Target, the flagellar assembly protein FliH from Desulfurella (possibly a single domain of it): MKNPPIEEFLLEEFEISQQITQQTQPEKEQTKEPGKALPNIDEIYQKAFNEGYEKGKNESALDYEQKLSSLKNQYEAKLLNSNAELKQSIQSIDTKFSEMKEAIKNIENDIVNIAIEISQKIIEKEIQNPETLKNLIKKTLSFAKSDKVKLKLNAKQAKLIEGEFENIEIIGDPALEMGTIIIEEDSNIIDASINTKLEELKRSLINES

Starting design, a 72-residue minibinder: SNEEREEDLLILEILIKILEKLIKVLEKIIASGKIKDKEFKKRLKRILKISKILLIVVKNVYDLVKKAFDNN

Structure prediction before any mutation:
Amino acid sequence: MKNPPIEEFLLEEFEISQQITQQTQPEKEQTKEPGKALPNIDEIYQKAFNEGYEKGKNESALDYEQKLSSLKNQYEAKLLNSNAELKQSIQSIDTKFSEMKEAIKNIENDIVNIAIEISQKIIEKEIQNPETLKNLIKKTLSFAKSDKVKLKLNAKQAKLIEGEFENIEIIGDPALEMGTIIIEEDSNIIDASINTKLEELKRSLINES
Amino acid sequence: SNEEREEDLLILEILIKILEKLIKVLEKIIASGKIKDKEFKKRLKRILKISKILLIVVKNVYDLVKKAFDNN
């Protein structure tokens, strides 16, 4: 079965909380100018000409204004619709991003729980194996600063490693839980129980959110 | 038993691979510079940091179990 490139698609660029708003308005134009006065018959003709000119000019200006107003209204309606569509798209992106943020928060907790709990379950099972217990104790002792240490374990686990470590006092205590590893050096007591440390790490990583 | 140990190692290997892939993807996203939301970018960086810590932990567990297996 082929793997889809969904990871690449889901990880593609996106932006939230940004809105684009633009407003554009058209311009108006104006014209002018009358003619001159003349003698009797010329005055009558000139008056008639000026009246005809002004009437034609006013009718043209009104028609032009009506056409500009109509075009402006069409343009404004087109802009409003485009802005509404863009707004809807932005809101859809914001909704999906909010869903992704919530999913991401769940992933933080889930990955911590899965990784730590799986590790804890495997360790709890494997520490009953003498070789695994020896390897864990060797690693733990490498952090000790002193040559003289006491190693405290559950009594059954102490038996599993009996005779395996020189220069170390091994104390088996039936009151200690299986998997407890305590190192005592002079004035220091170190709890090196790996499941305890894993649980502390789990709580630390989950509580930070 | 050897069969249980092999199964445990397989589970740990799968978890390591998942963490390694998650780290790679997060590094790629963060390095792209395409995440503009500062709070979301910060959360992705936190998940990256957590994943790297978990990878170290799981690898240490794997090595512990692997050593016991190889000594058989």

The site is a largely helical surface of FliH. A hydrophobic strip runs from Phe97 through Ile104, Ile111 and Ala115 to Ile123, with Leu201 and Leu205 alongside and charged residues such as Glu108, Lys125 and Glu208 at its borders. The binder lays two helices against it. Below, residues numbered up to 72 are the binder's and all higher numbers are the target's. Every structure and binding effect here is a model's prediction, not an experimental result.

Mutant 1 changes Leu48 to Lys and Lys67 to Glu in the starting design. Leu48 has no lasting contact with the target, while Lys67 rests on Asn135. Predicted binding is stronger, and this becomes the current lead. Lys48 stays clear of the target and Glu67 only grazes Asn135. Asp37 and Phe40 let go of Phe97, and Asn60 loses its hydrogen bond to Lys139, so the contacts do not explain the gain.

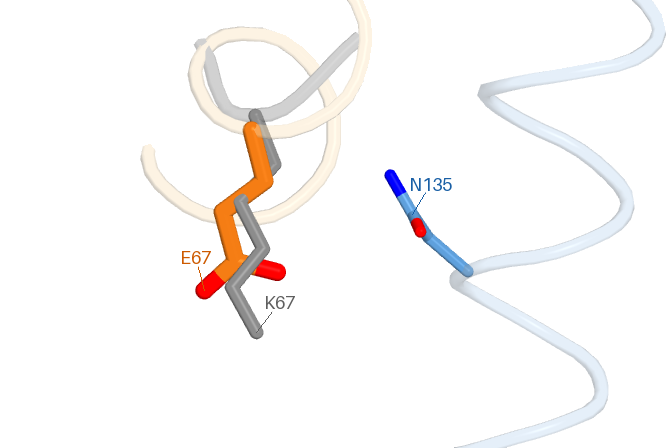
Lys67 to Glu beside Asn135, with the old side chain gray, the new one orange and target residues blue. The close-ups each come from a single predicted structure, whose polar contacts are dashed; the text counts only contacts that most of the models share.

Mutant 2 makes two edits in the first helix, Glu4 to Lys and Leu12 to Trp. Glu4 brushes Lys125 and Glu126, and Leu12 lies against Ile122. The pair is predicted to weaken binding sharply, leaving no reliable placement on the target. Tryptophan may be too bulky beside Ile122, though the charge reversal could also contribute.

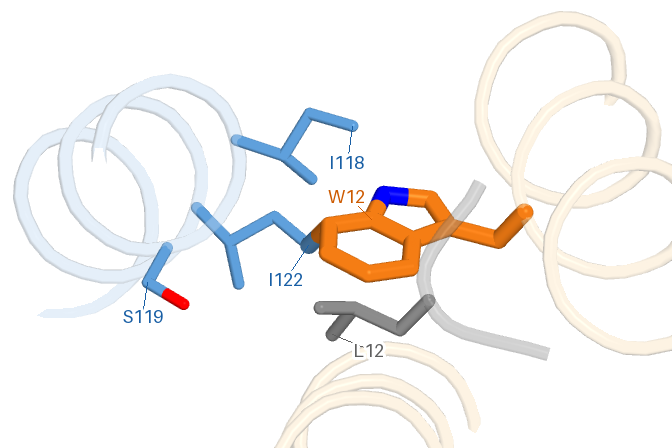
Leu12 to Trp near the target's Ile118, Ser119 and Ile122.

Mutant 3 combines Phe40 to Leu, Ile50 to Phe, Asn60 to Asp and Ala68 to Ser. Phe40 covers Met100, Lys101 and Ile104; Ile50 meets Glu108 and Leu205; Asn60 skims Lys139; and Ala68 sits against Glu131 and Thr132. This is expected to be a far weaker binder, with an uncertain bound position. Crowding by Phe50 is plausible, but no edit is tested separately.

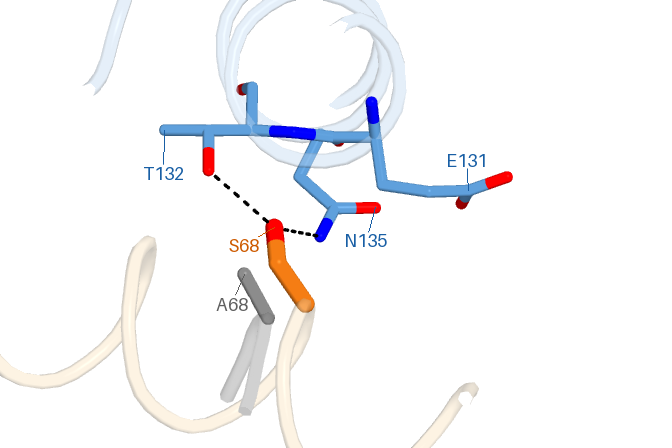
Ala68 to Ser near the target's Glu131, Thr132 and Asn135.

Mutant 4 takes Leu44 to Lys and Leu54 to Phe. Leu44 has slight contact with Ile104, whereas Leu54 nestles among Ile111, Val112, Ala115, Ile116 and Leu205. The edits are predicted to be very damaging, and no dependable complex emerges. The ring may overfill a pocket that suits leucine, and Lys44 brings charge close to the hydrophobic strip.

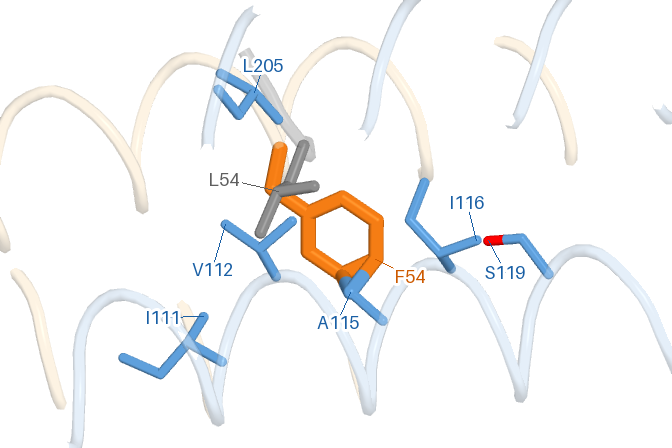
Leu54 to Phe among the target's Ile111, Val112, Ala115, Ile116 and Leu205.

Mutant 5 pairs Leu54 to Phe, in that same pocket, with Leu22 to Phe, at a position that only just reaches Ile111. Predicted binding is much weaker, and the docking is again uncertain. The shared edit casts suspicion on Phe54 without isolating it.

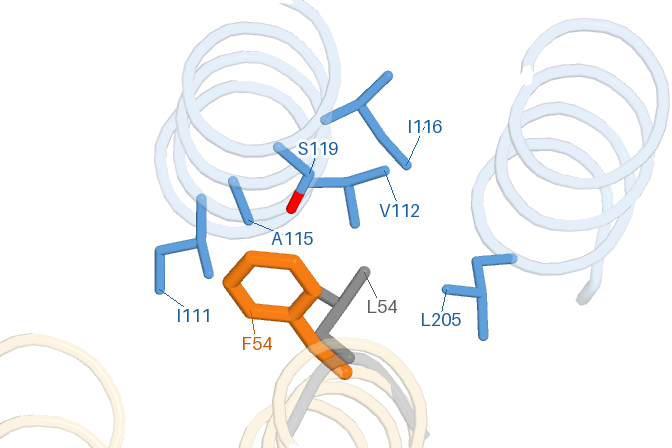
Leu54 to Phe with the target's Ile111, Ala115, Ser119 and Leu205.

Mutant 6 has one edit, Val61 to Tyr. The valine leans on Ile123. This is predicted to weaken binding greatly, with no trustworthy arrangement of the two chains. A long ring with a polar tip probably cannot fit where the small valine sits between helices.

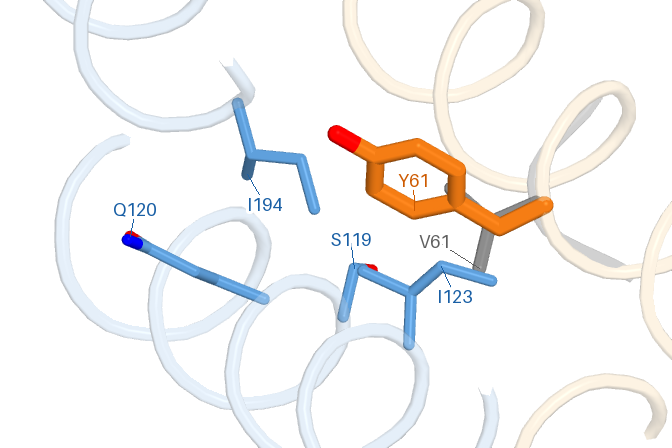
Val61 to Tyr near the target's Ser119, Gln120, Ile123 and Ile194.

Mutant 7 shortens Leu19, which contacts Ile111, to Val. The result is expected to be a much weaker binder, and the model cannot place it with confidence. Valine may fall short of Ile111, and its branching next to the backbone is less favorable in a helix.

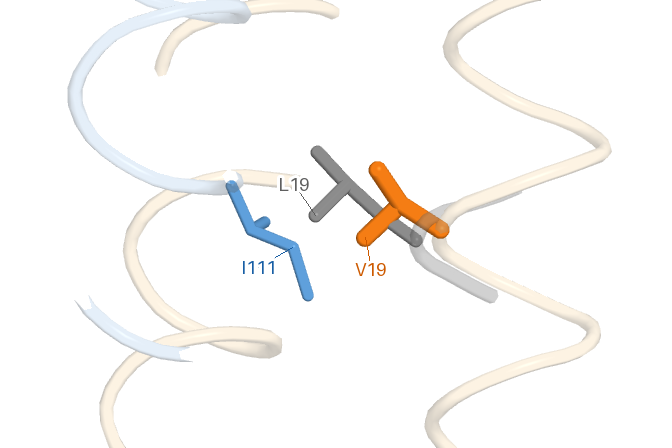
Leu19 to Val opposite the target's Ile111.

Mutant 8 changes Arg46 to Asn. The arginine forms a salt bridge with Glu208 and a hydrogen bond to the backbone of Leu205. Predicted binding is far weaker, without a well-defined complex. Asparagine is short and neutral, so it probably supplies neither the reach nor the charge for this acidic edge.

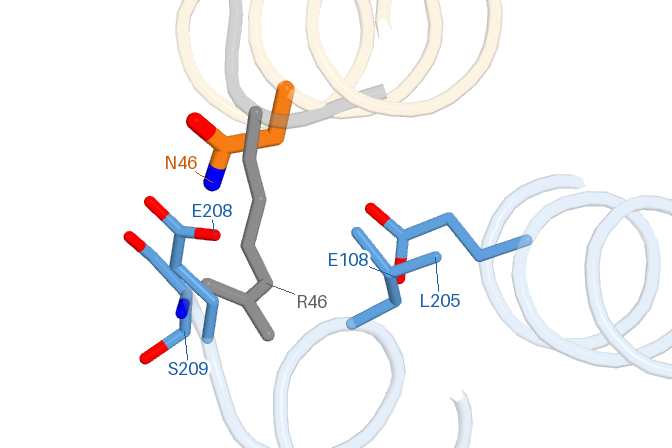
Arg46 to Asn near the target's Glu108, Leu205, Glu208 and Ser209.

Mutant 9 brings together Asp37 to Leu, Ile53 to Leu, Leu54 to Phe and Val61 to Ile. Asp37 forms a salt bridge with Lys101, Ile53 touches Leu201, Leu54 fills its hydrophobic pocket, and Val61 meets Ile123. The set is predicted to be severely damaging and gives no reliable docking. Phe54 is again a suspect, as is the removal of the charge at 37.

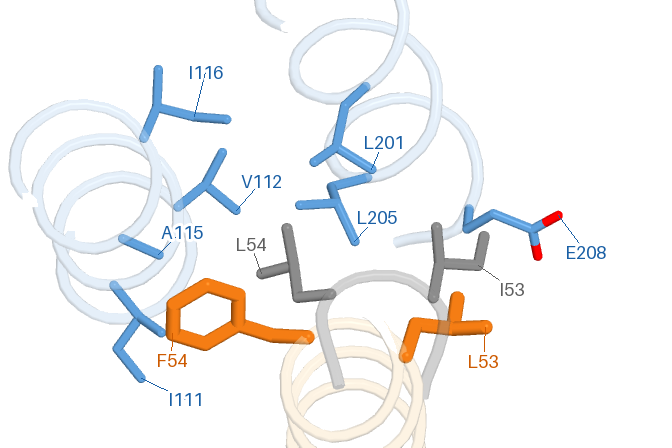
Leu54 to Phe and Ile53 to Leu near the target's Ile111, Ala115, Leu201 and Leu205.

Mutant 10 swaps Ile47, which rests on Glu108, to Leu. The edit is predicted to strengthen binding and joins the current lead. Leu47 keeps Glu108 and also reaches Ile104 and Ile107, while Glu39 gains contact with Lys101. The two side chains are the same size, so the benefit likely comes from shape: leucine branches farther from the backbone and also suits a helix better.

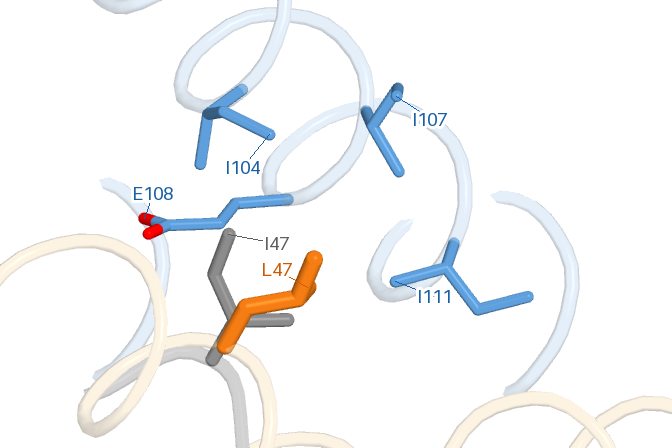
Ile47 to Leu near the target's Ile104, Ile107, Glu108 and Ile111.

Mutant 11 carries Asp8 to Glu, Leu47 to Phe, Ile50 to Leu and Val65 to Gln. Asp8 touches Ile122 and pairs with Lys125, close to the like charge of Glu126. Leu47 lies on Ile104, Ile107 and Glu108, Ile50 on Glu108 and Leu205, and Val65 on Glu126. Predicted binding is much weaker, and the binder's position is unresolved. Reshaping both 47 and 50, a helical turn apart, may spoil their joint fit.

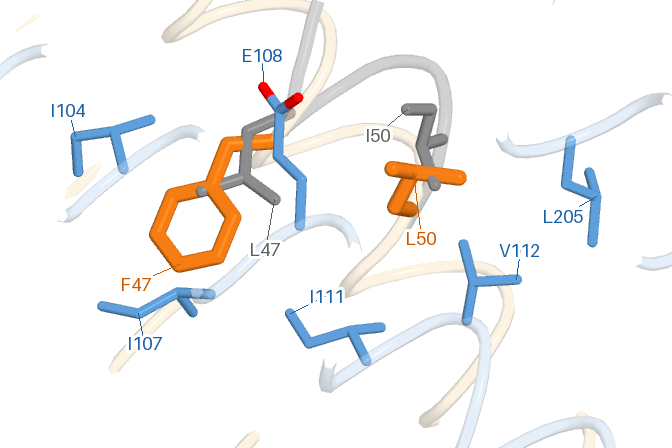
Leu47 to Phe and Ile50 to Leu near the target's Ile104, Ile107, Glu108 and Leu205.

Mutant 12 makes Lys21 to Ser, Ile29 to Asp, Phe40 to Ile and Phe69 to Lys. Only Phe40 steadily touches the target, at Met100, Lys101 and Ile104. This is expected to be a stronger binder, and all four edits pass into the current lead. Ile40 trades Ile104 for Phe97, while the other three remain off the interface. Ile11 gains Ile118, Asp37 regains Phe97 and Val61 adds Ile122, though Leu47 loses Ile104, and Val65 and Ala68 loosen from Glu126 and Thr132. A better fit at 40 or a more polar outer surface could each be responsible.

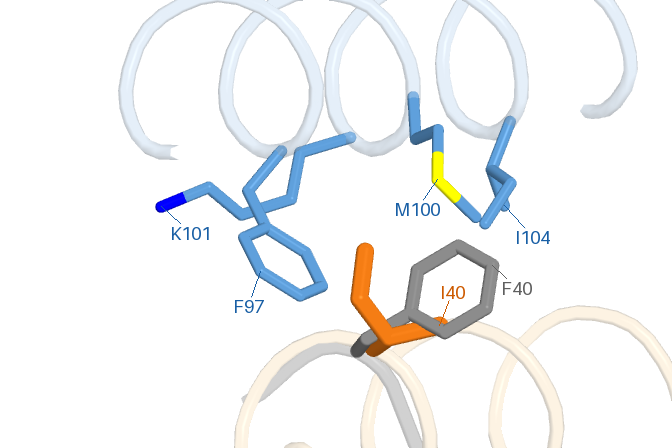
Phe40 to Ile near the target's Phe97, Met100, Lys101 and Ile104.

Mutant 13 introduces Glu39 to Gln, Leu54 to Gln, Glu67 to Ala and Ala68 to Ile. Leu54 occupies its pocket, and Glu67 now forms a salt bridge with Lys139. Glu39 grazes Lys101, as Ala68 does Glu126 and Thr132. The combination is predicted to weaken binding heavily, with no credible placement. Burying a polar amide at 54 and removing the salt bridge are both likely costs.

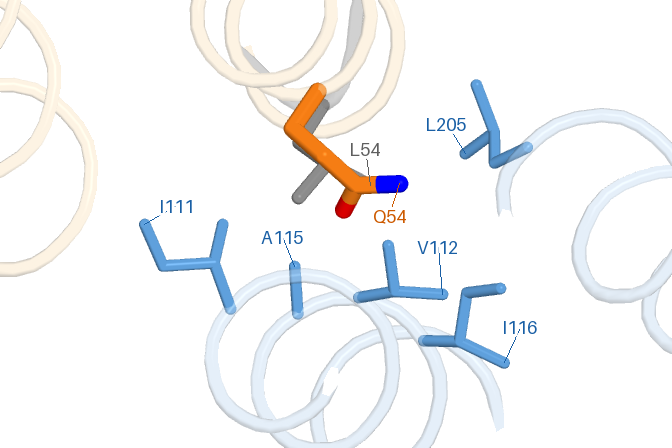
Leu54 to Gln among the target's Ile111, Val112, Ala115, Ile116 and Leu205.

Mutant 14 changes Ile40 to Ala and Val65 to Gln. Ile40 covers Phe97, Met100 and Lys101, while Val65 lightly touches Ile122 and Glu126. These edits are predicted to be highly damaging, and the complex is left uncertain. Alanine probably leaves the Phe97 patch uncovered, but Gln65, also present in mutant 11, cannot be cleared.

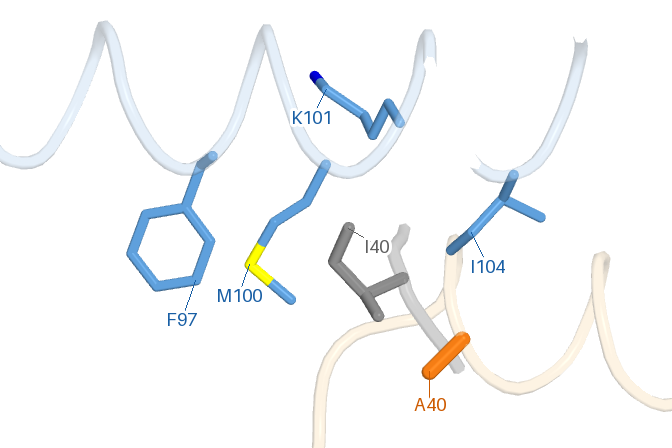
Ile40 to Ala, overlaid on the lead's pose, near the target's Phe97, Met100 and Lys101.

Mutant 15 consists of Ile40 to Leu, Leu47 to Phe, Val61 to Leu and Leu64 to Lys. Ile40 lies on the Phe97 patch, Leu47 on Ile107 and Glu108, Val61 on Ser119, Ile122 and Ile123, and Leu64 on Glu126. Predicted binding is weaker, so the current lead stands. The binder docks in a shifted position: Leu40 misses Met100, Phe47 adds Ile111, Leu61 keeps the valine's partners, and Lys64 has no lasting contact. Asp37 pairs with Lys101, but Leu19 loses Ile111, Arg46 its packing against Glu108, and Ile53 its hold on Leu201. Larger side chains may be nudging the helices out of place.

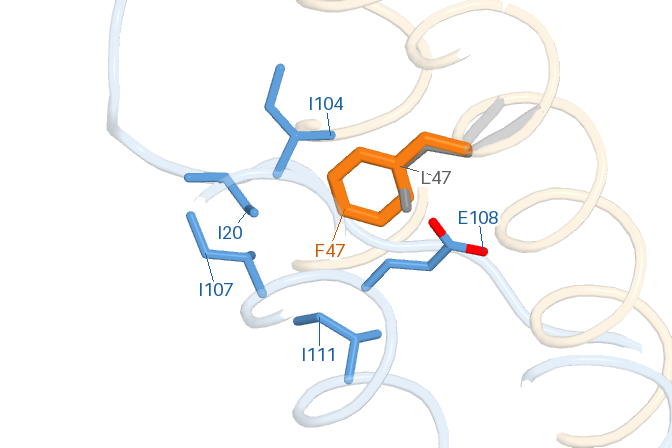
Leu47 to Phe, with the old binder overlaid on the new pose, near the target's Ile107, Glu108 and Ile111.

Mutant 16 changes Asp29 to Leu and Leu44 to Ile. Asp29 is off the interface, and Leu44 touches Ile104. The edits are predicted to be tolerated, with binding about unchanged, and are not carried forward. Leu29 stays away from the target, Ile44 keeps Ile104, and Arg46 gains a salt bridge with Glu208. Either branched side chain seems able to serve at 44.

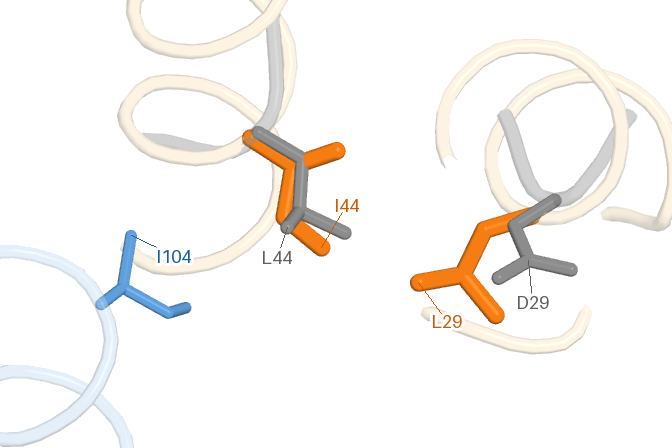
Leu44 to Ile and Asp29 to Leu, with the target's Ile104.

Mutant 17 combines Asp8 to Phe, Asp37 to Leu, Arg46 to Asn and Leu47 to Asn. Asp8 meets Ile122 and Lys125, Asp37 touches Phe97, and Leu47 rests on Ile107 and Glu108. Arg46 pairs with Glu108 and hydrogen-bonds to the backbones of Leu205 and Glu208. This is expected to be a far weaker binder, with no settled position. Asn46 was already costly alone and may suffice to explain it.

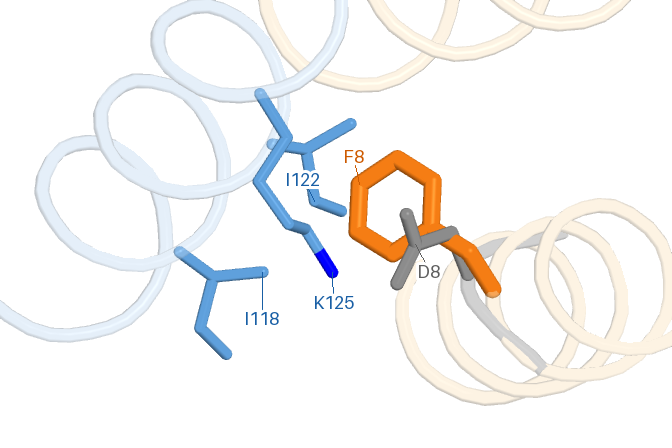
Asp8 to Phe, overlaid on the lead's pose, near the target's Ile118, Ile122 and Lys125.

The best design is mutant 12, which has a confidently modelled interface and much stronger predicted binding than the start. It carries Ser21, Asp29, Ile40, Leu47, Lys48, Glu67 and Lys69.

Final sequence: SNEEREEDLLILEILIKILESLIKVLEKDIASGKIKDKEIKKRLKRLKKISKILLIVVKNVYDLVKEAKDNN

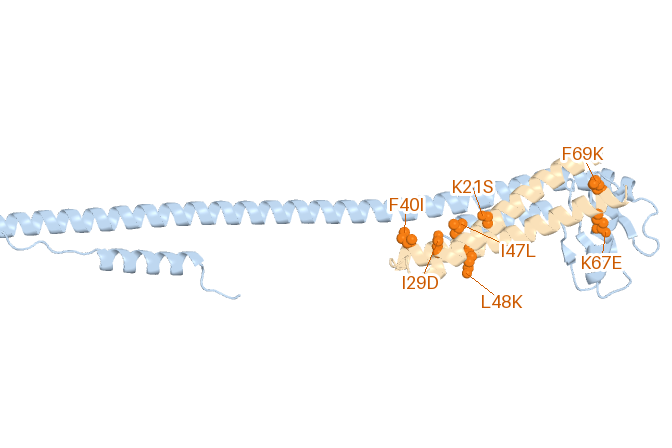
The final complex, with the target pale blue, the binder pale orange and side chains that differ from the start as orange spheres.

Against FliH, the predictions favor medium-sized aliphatic side chains along the hydrophobic strip. Single edits give the clearest support: leucine over valine at 19 against Ile111, leucine over isoleucine at 47 near Ile107, and valine over tyrosine at 61 against Ile123. Combined edits point less firmly to Leu54 in the pocket around Ala115 and Ile40 by Phe97. Leu12, Leu15, Ile50 and Ile53 extend this packing.

At the borders, the predictions favor complementary charge, above all the long, positive Arg46 near Glu108 and Glu208. The final model also pairs Arg5 with Glu126, Asp8 with Lys125, Arg43 with Glu108 and Glu67 with Lys139, though none of these is tested alone. The predictions argue against shortening 19 or 46 and against tyrosine at 61. More tentatively, they disfavor aromatic rings at 12, 47, 50 and 54, a polar side chain at 54, and alanine at 40.